# Nanobody variants against the protease Prp

The target was the ribosomal processing cysteine protease Prp from Clostridia.

Target sequence: MTEITVFLKGGKPIGFDAHGHTGYAECGEDIVCAAVSAITQTAAMGVSELVRCPAALEIKYGGLYLMLEKTVKGSKLQQAELILGTMLLGLRSVEQDYSDYLKLTEREV

Starting nanobody, numbered sequentially: QVQLQESGGGLVQAGGSLRLSCAVSGITSSNYFAYWYRQAPGKQRELVAIINSLGLTLYADSAKGRFTISRDNTKNTVYLQMDNLKPEDTAVYYCNALFKFVFYWGQGTQVTVSS

Co-folded model of the target and the binder:
């Protein structure tokens, strides 16, 4: 099972912690793992390379973690929240169809 | 029949450079994510770098500033340029692709960095 926590501040997404089967060899035919990997990795790339928003970004064993830095404000924050909001819409869609394979938690911080 | 074939590994002294190549066959477009992973003896396989279909990249902390993932869509080839190599970079390096929601793996290429 793939597990993702999306962190919210004031109802706006500011980070996530994805773990389980992100890009790992054992999920070669696991459609949920592949979809989640594409969605979360694309969001992280958008925040880091397109917005160039300061964030803690960690590629770790079995996981991907991103958290916007607390100092981020203004248009960079709004752009990063939009990207992460789009990611969240995609993840909710996957969970709706594949709830046995994806556990999505949204947590206000 | 998607196939990935790594090349360019070998023995190099610390501080040196290598360029790994991953030839992708069986995919006639650039619409895939590509990855480099590595696995040292007795260690778990770890992600090194990602490049998506648009050329956007992510790097593990161990690779940032030293390694560059790139792709040549005319040759359907993915590269990993590795600079300032260290003995701890010694590993088998694997190319991996995500295409149409299926992961495909290469066989790996050995990189050995001597001190």
């Amino acid at each position: 099972m793939t597990e993702i926590t999306v962190f919210l501040k004031g109802g706006k997404p500011i980070g996530f912690d994805a773990h389980g089967h992100t890009g790992y060899a054992e999920c070669g035919e696991d459609i949920v793992c592949a979809a989640v990997s594409a969605i979360t990795q694309t969001a992280a790339m958008g925040v880091s390379e397109l917005v160039r928003c300061p964030a803690a970004l960690e590629i770790k064993y079995g996981g991907l973690y991103l958290m916007l830095e607390k100092t981020v404000k203004g248009s960079k924050l709004q752009q990063a929240e939009l990207i992460l909001g789009t990611m969240l819409l995609g993840l909710r869609s996957v969970e709706q169809d594949y709830s046995d394979y994806l556990k999505l938690t949204e947590r206000e911080v | 029949q998607v196939q990935l074939q790594e090349s360019g590994g070998g023995l190099v002294q610390a501080g040196g450079s290598l360029r790994l190549s991953c030839a992708v066959s069986g995919i006639t477009s650039s619409n895939y994510f590509a990855y480099w992973y590595r696995q040292a003896p007795g260690k778990q396989r770890e992600l090194v770098a990602i490049i998506n279909s648009l050329g956007l990249t992510l790097y593990a902390d161990s690779a940032k500033g030293r390694f560059t993932i790139s792709r040549d869509n005319t040759k359907n080839t993915v590269y990993l340029q590795m600079d300032n190599l260290k003995p701890e970079d010694t590993a088998v390096y694997y190319c991996n692709a995500l295409f149409k929601f299926v992961f495909y793996w290469g066989q790996g290429t050995q990189v050995t960095v001597s001190s």

All structures and shifts in binding described here were computed, and none was measured.

## 1. N52L

N52L, in CDR2, increased predicted affinity. The starting design could not be placed reliably on the target, whereas the variant settled with Leu52 against the target's helical residues Gln41 and Met45. Leucine probably suited the methionine and the aliphatic part of the glutamine better than a polar amide did. This variant became the reference.

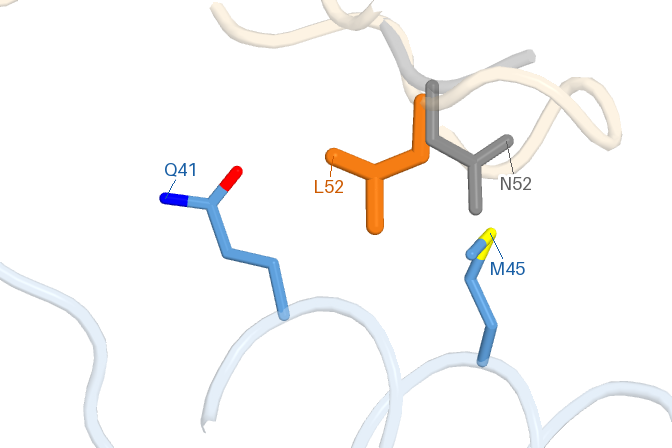
N52L beside target Gln41 and Met45, with the old binder laid onto the new pose, the old side chain gray, the new one orange and target residues blue. Each close-up shows one of several predicted models, with close polar atoms joined by dashes; the description keeps to bonds found in a majority of the models.

## 2. L58A

L58A, also in CDR2, was predicted to boost binding greatly. Leu58 had touched the target's strand residues Leu57, Glu58, Ile59 and Leu64, and alanine kept only the first two. However, binder Tyr59 gained a backbone-to-backbone hydrogen bond with target Ile59, while binder Ile50 and Leu56 reached target Leu64 and Ala44, respectively. Removing bulk apparently let CDR2 sit closer to the strand. The change was carried forward.

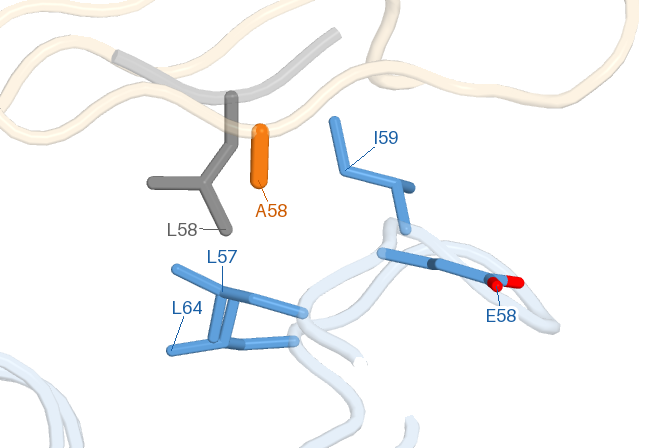
L58A with target Leu57, Glu58, Ile59 and Leu64.

## 3. A58L/F103W

The A58L/F103W variant ranked far worse than the reference. In CDR3, Phe103 had rested on target Cys33 and Ala34. Tryptophan hydrogen-bonded to the target's Cys27 backbone and contacted Cys27, Gly28, Glu29, Ala34 and Ser37. The restored Leu58 regained its strand contacts, but binder Ile50 lost target Leu64 and binder Leu47 lost target Gly62. Undoing L58A was a plausible cause, although the tryptophan's effect could not be separated. Neither change was kept.

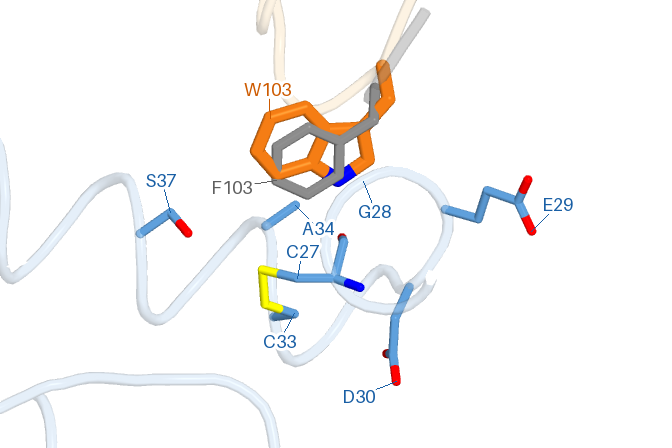
F103W with target Cys27 through Asp30, Cys33, Ala34 and Ser37.

## 4. Y35S/S53M

Predicted affinity decreased sharply with Y35S/S53M. Tyr35 in CDR1 had both leaned on target Gln41 and hydrogen-bonded to it, while serine made no lasting contact. In CDR2, Met53 lay against target Met45, which Ser53 had only grazed. The pose shifted, and binder Ile50 left target Leu64. Losing the tyrosine's reach may have outweighed any added packing, and the pair was dropped.

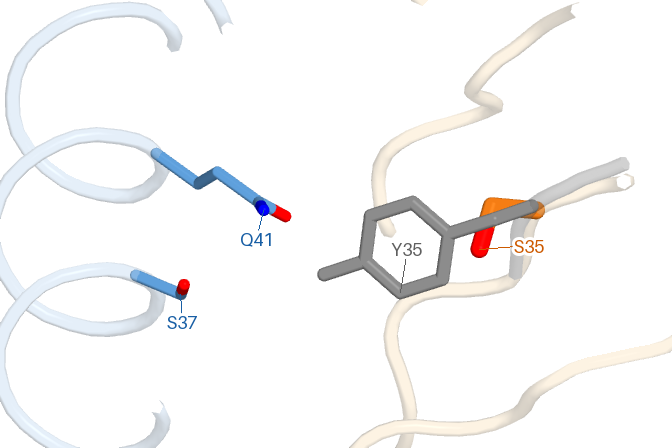
Y35S with target Ser37 and Gln41.

## 5. L52I/L54T

Together, the CDR2 changes L52I/L54T were predicted to diminish binding severely. Both leucines had contacted target Met45, with Leu52 also touching Gln41, but the variant had no dependable pose. Isoleucine and threonine branch close to the backbone and may have covered this helix less well, though neither could be blamed individually. Both leucines stayed.

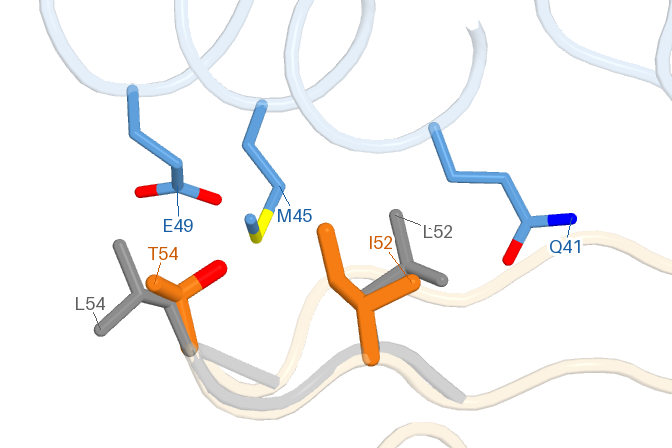
L52I/L54T laid onto the earlier design's pose, with target Gln41, Met45 and Glu49.

## 6. V102T

V102T, in CDR3, left predicted affinity essentially unchanged. Valine had only brushed target Ala34, and threonine found no steady partner. Binder Phe101 picked up target Ala35 as binder Leu47 lost target Gly62. This peripheral position seemed to tolerate a polar side chain of similar size, but the reference kept valine.

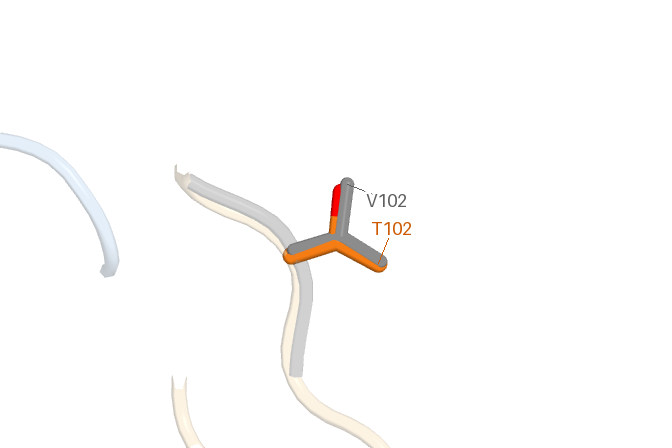
V102T, with no target residue near enough to be drawn.

## 7. L98F

With L98F in CDR3, the design ranked worse. Leucine had contacted target Ala34, and phenylalanine extended along that helix to Ser37 and Ala38. Meanwhile, binder Phe103 exchanged target Cys33 and Ala34 for Cys27. The added ring may have crowded its neighbor off the helix, so that a wider footprint brought no net benefit. Leu98 was retained.

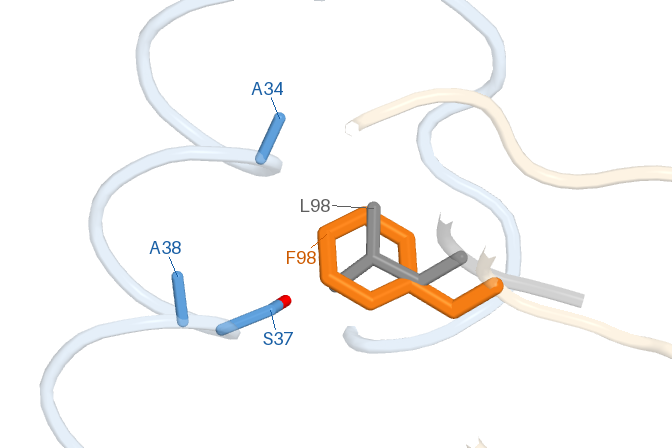
L98F with target Ala34, Ser37 and Ala38.

## 8. L56F

L56F, in CDR2, produced a large decrease in predicted affinity. Leu56 had bridged the target's helix, at Ala44, Met45 and Ser48, and its strand, at Leu57. Phenylalanine lost Met45, and binder Ala58 came away from target Leu57 and Glu58. The ring was probably too bulky for this junction and lifted CDR2 off the strand. The change was discarded.

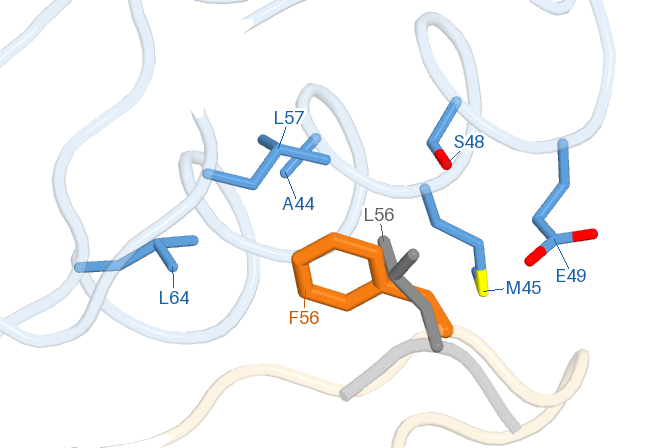
L56F with target residues including Ala44, Met45, Ser48 and Leu57.

## 9. K100S/F101L

The CDR3 pair K100S/F101L was predicted to boost binding. Neither lysine nor serine at position 100 held a consistent target contact. Phe101 had rested against target Ala34 and Ala38, whereas Leu101 only skimmed those residues and Ala35. The contacts did not explain the gain, and neither change could be credited alone. Both entered the reference, joining N52L and L58A.

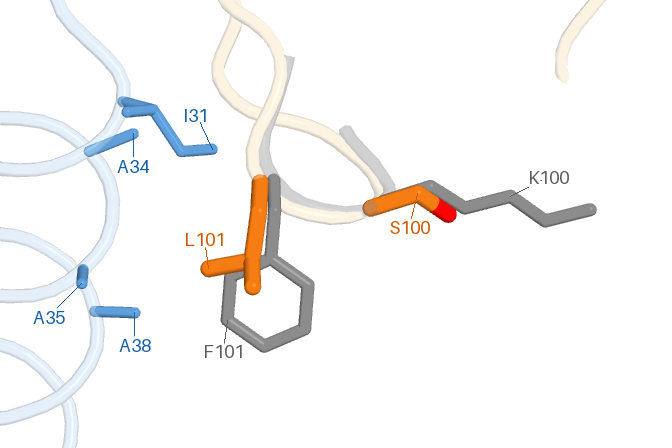
K100S/F101L with target Ile31, Ala34, Ala35 and Ala38.

## 10. F103K

F103K ranked far worse than the new reference. The CDR3 phenylalanine had covered target Cys33 and Ala34, while lysine managed only a glancing contact with target Ser37. A flexible, charged side chain was likely a poor substitute for a ring on this nonpolar patch. Phe103 remained.

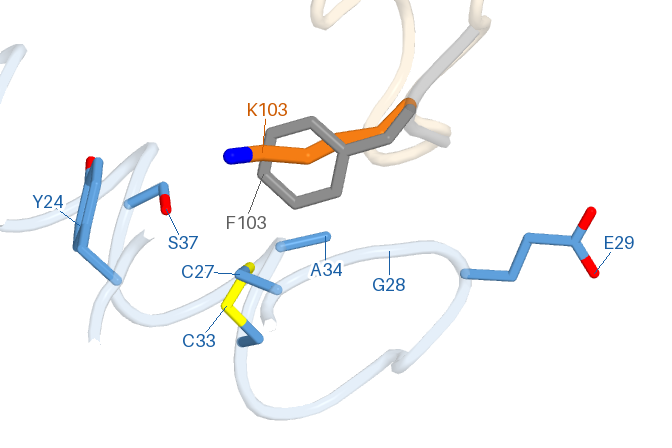
F103K with target residues including Cys27, Glu29, Cys33, Ala34 and Ser37.

## 11. L56F

Made on the reference that now carried K100S/F101L, L56F again decreased predicted affinity steeply. Phenylalanine kept the leucine's contacts with target Ser48 and Leu57 but lost Ala44. Binder Ala58 and Lys64 also parted from target Glu58. Neighboring strand contacts thus suffered in both backgrounds, supporting the inference that the ring did not fit. Leucine was kept.

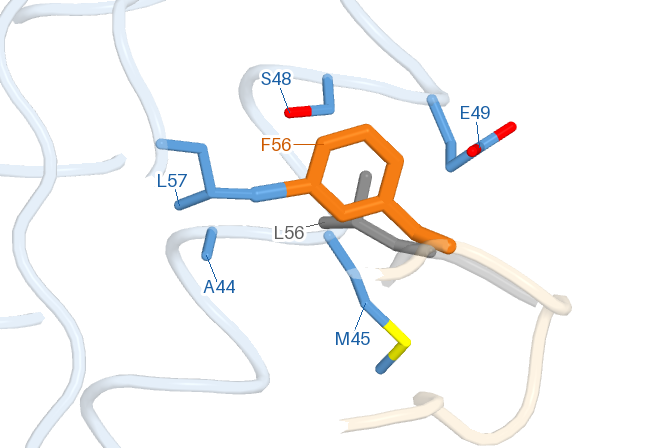
L56F with target Ala44, Met45, Ser48, Glu49 and Leu57.

## 12. Y59E/L101W

Y59E/L101W was predicted to diminish binding substantially. In CDR2, Tyr59's backbone hydrogen bond to target Ile59 gave way to a faint contact from glutamate. In CDR3, Trp101 pressed on target Ala35 and Ala38 more fully than leucine had. Binder Leu56 lost target Ala44, and binder Lys64 lost target Glu58. Glutamate may have disturbed the strand pairing, perhaps through repulsion from that acidic residue, but tryptophan could also have contributed. The reference stood.

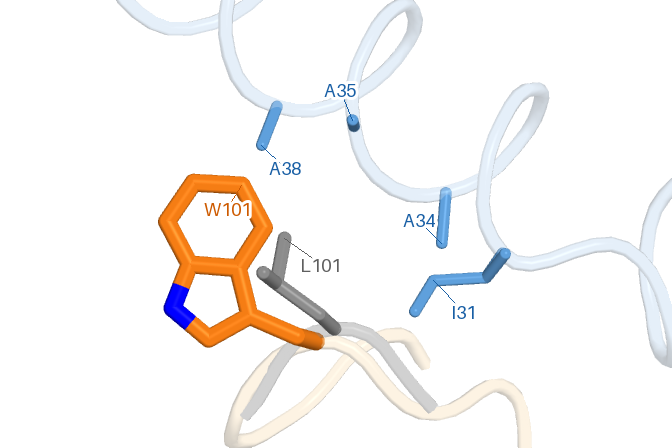
L101W with target Ile31, Ala34, Ala35 and Ala38.

## 13. Y35R/L101E

The variant carrying Y35R/L101E ranked much worse. Tyr35 had hydrogen-bonded to target Gln41, and Leu101 had lain lightly over the target's helical alanines. No reliable pose emerged to show new contacts. Losing the aromatic ring, placing a charge beside nonpolar residues, or both could have been responsible. Neither change was adopted.

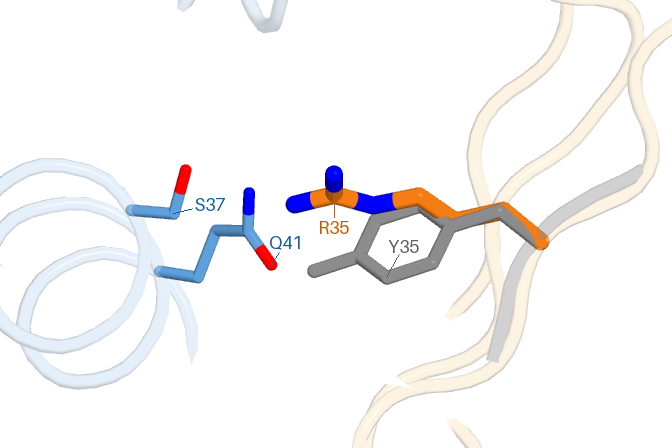
Y35R laid onto the earlier design's pose, with target Ser37 and Gln41.

## 14. L101F/F103D

A large decrease in predicted affinity followed L101F/F103D. Both CDR3 positions had faced the target helix around Ala34, but the variant's placement was uncertain. Earlier references had accommodated Phe101, and lysine at 103 had already fared badly, so the charged Asp103 was the likelier cause, though it was not isolated. The pair was set aside.

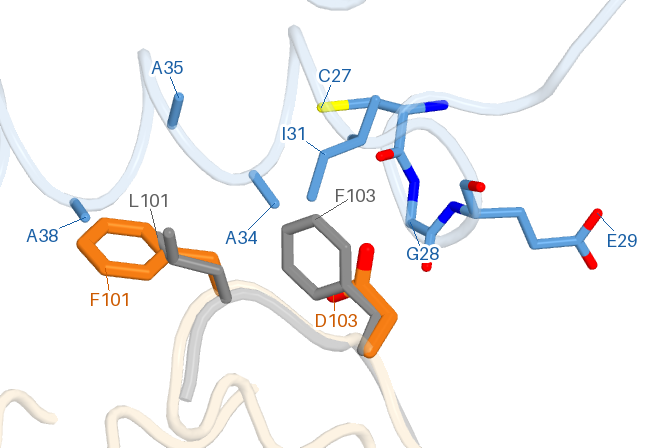
L101F/F103D laid onto the earlier design's pose, with target residues including Cys27, Glu29, Ala34 and Ala38.

## 15. Y35W

Y35W, in CDR1, was predicted to diminish binding greatly. Tryptophan lacked the tyrosine's hydrogen bond and only grazed target Tyr24 and Gln41. The binder shifted: its Leu56 traded target Ala44 for Glu49, its Ile50 lost target Leu64, and its Tyr59 lost the backbone bond to target Ile59. Aromatic character alone seemed insufficient without tyrosine's size and hydroxyl group. Tyr35 stayed.

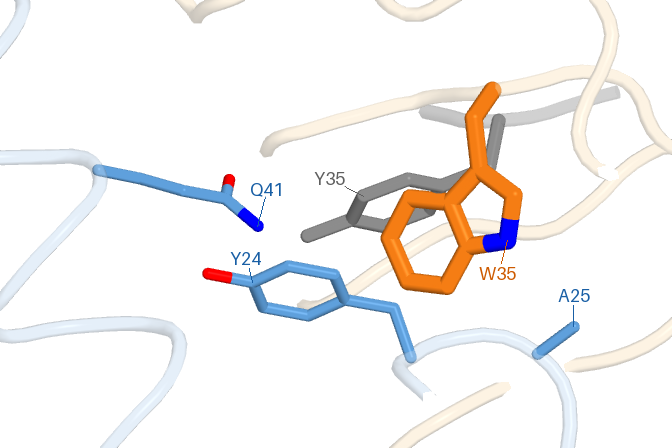
Y35W with target Tyr24, Ala25 and Gln41.

## 16. L52Q

L52Q, in CDR2, ranked far worse. Glutamine kept the leucine's contact with target Met45 but lost Gln41. The pose moved, separating binder Ile50, Leu54 and Lys64 from target Leu64, Glu49 and Glu58, respectively. As with the starting asparagine, a polar amide appeared to seat CDR2 less well than leucine. The change was not kept.

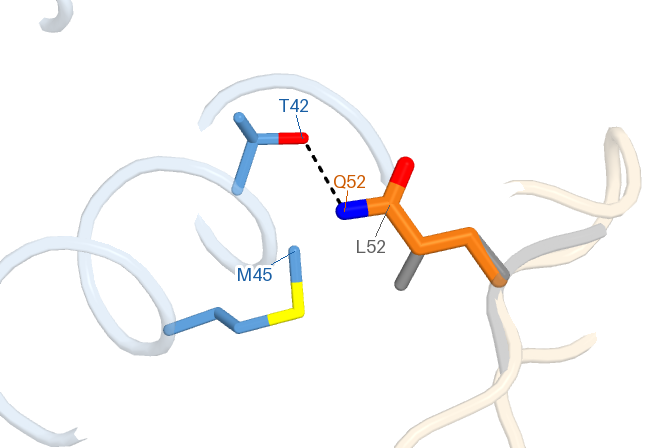
L52Q with target Thr42 and Met45, with the old binder laid onto the new pose.

## Final design and what the target favors

The best design was variant 9, carrying N52L/L58A/K100S/F101L. It ranked far better than the start, and its interface was predicted with confidence.

Final sequence: QVQLQESGGGLVQAGGSLRLSCAVSGITSSNYFAYWYRQAPGKQRELVAIILSLGLTAYADSAKGRFTISRDNTKNTVYLQMDNLKPEDTAVYYCNALFSLVFYWGQGTQVTVSS

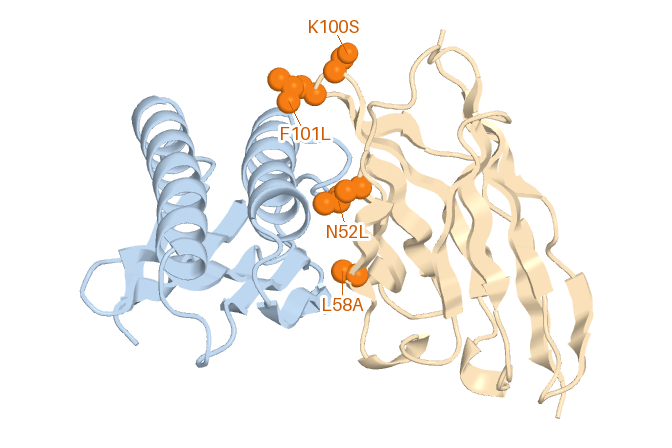
The final complex, with the target pale blue, the binder pale orange and side chains that differ from the start as orange spheres.

Around the target's helical Gln41 and Met45, the predictions favored a hydrogen-bonding tyrosine at binder position 35 and leucine at 52, accompanied by Phe33 and Leu54. At the Cys33 and Ala34 end of the helix, they favored nonpolar cover from binder Phe103 and Leu98. Binder Ser100 and Leu101 helped as a pair for unclear reasons, while position 102 accepted valine or threonine.

Along the target's strand, the predictions favored a close approach: leucine at binder position 56 and a small alanine at 58, which apparently let binder Tyr59 pair its backbone with target Ile59. Binder Leu47, Ile50 and Ala60 also contacted that isoleucine. Binder Lys64 formed a salt bridge with target Glu58, while binder Asp61 placed a like charge nearby, at an untested cost.

The predictions disfavored polar amides at binder position 52, charge at 103, replacement of Tyr35, and extra bulk at 56, 58 or 98, where larger side chains came with lost contacts for their neighbors.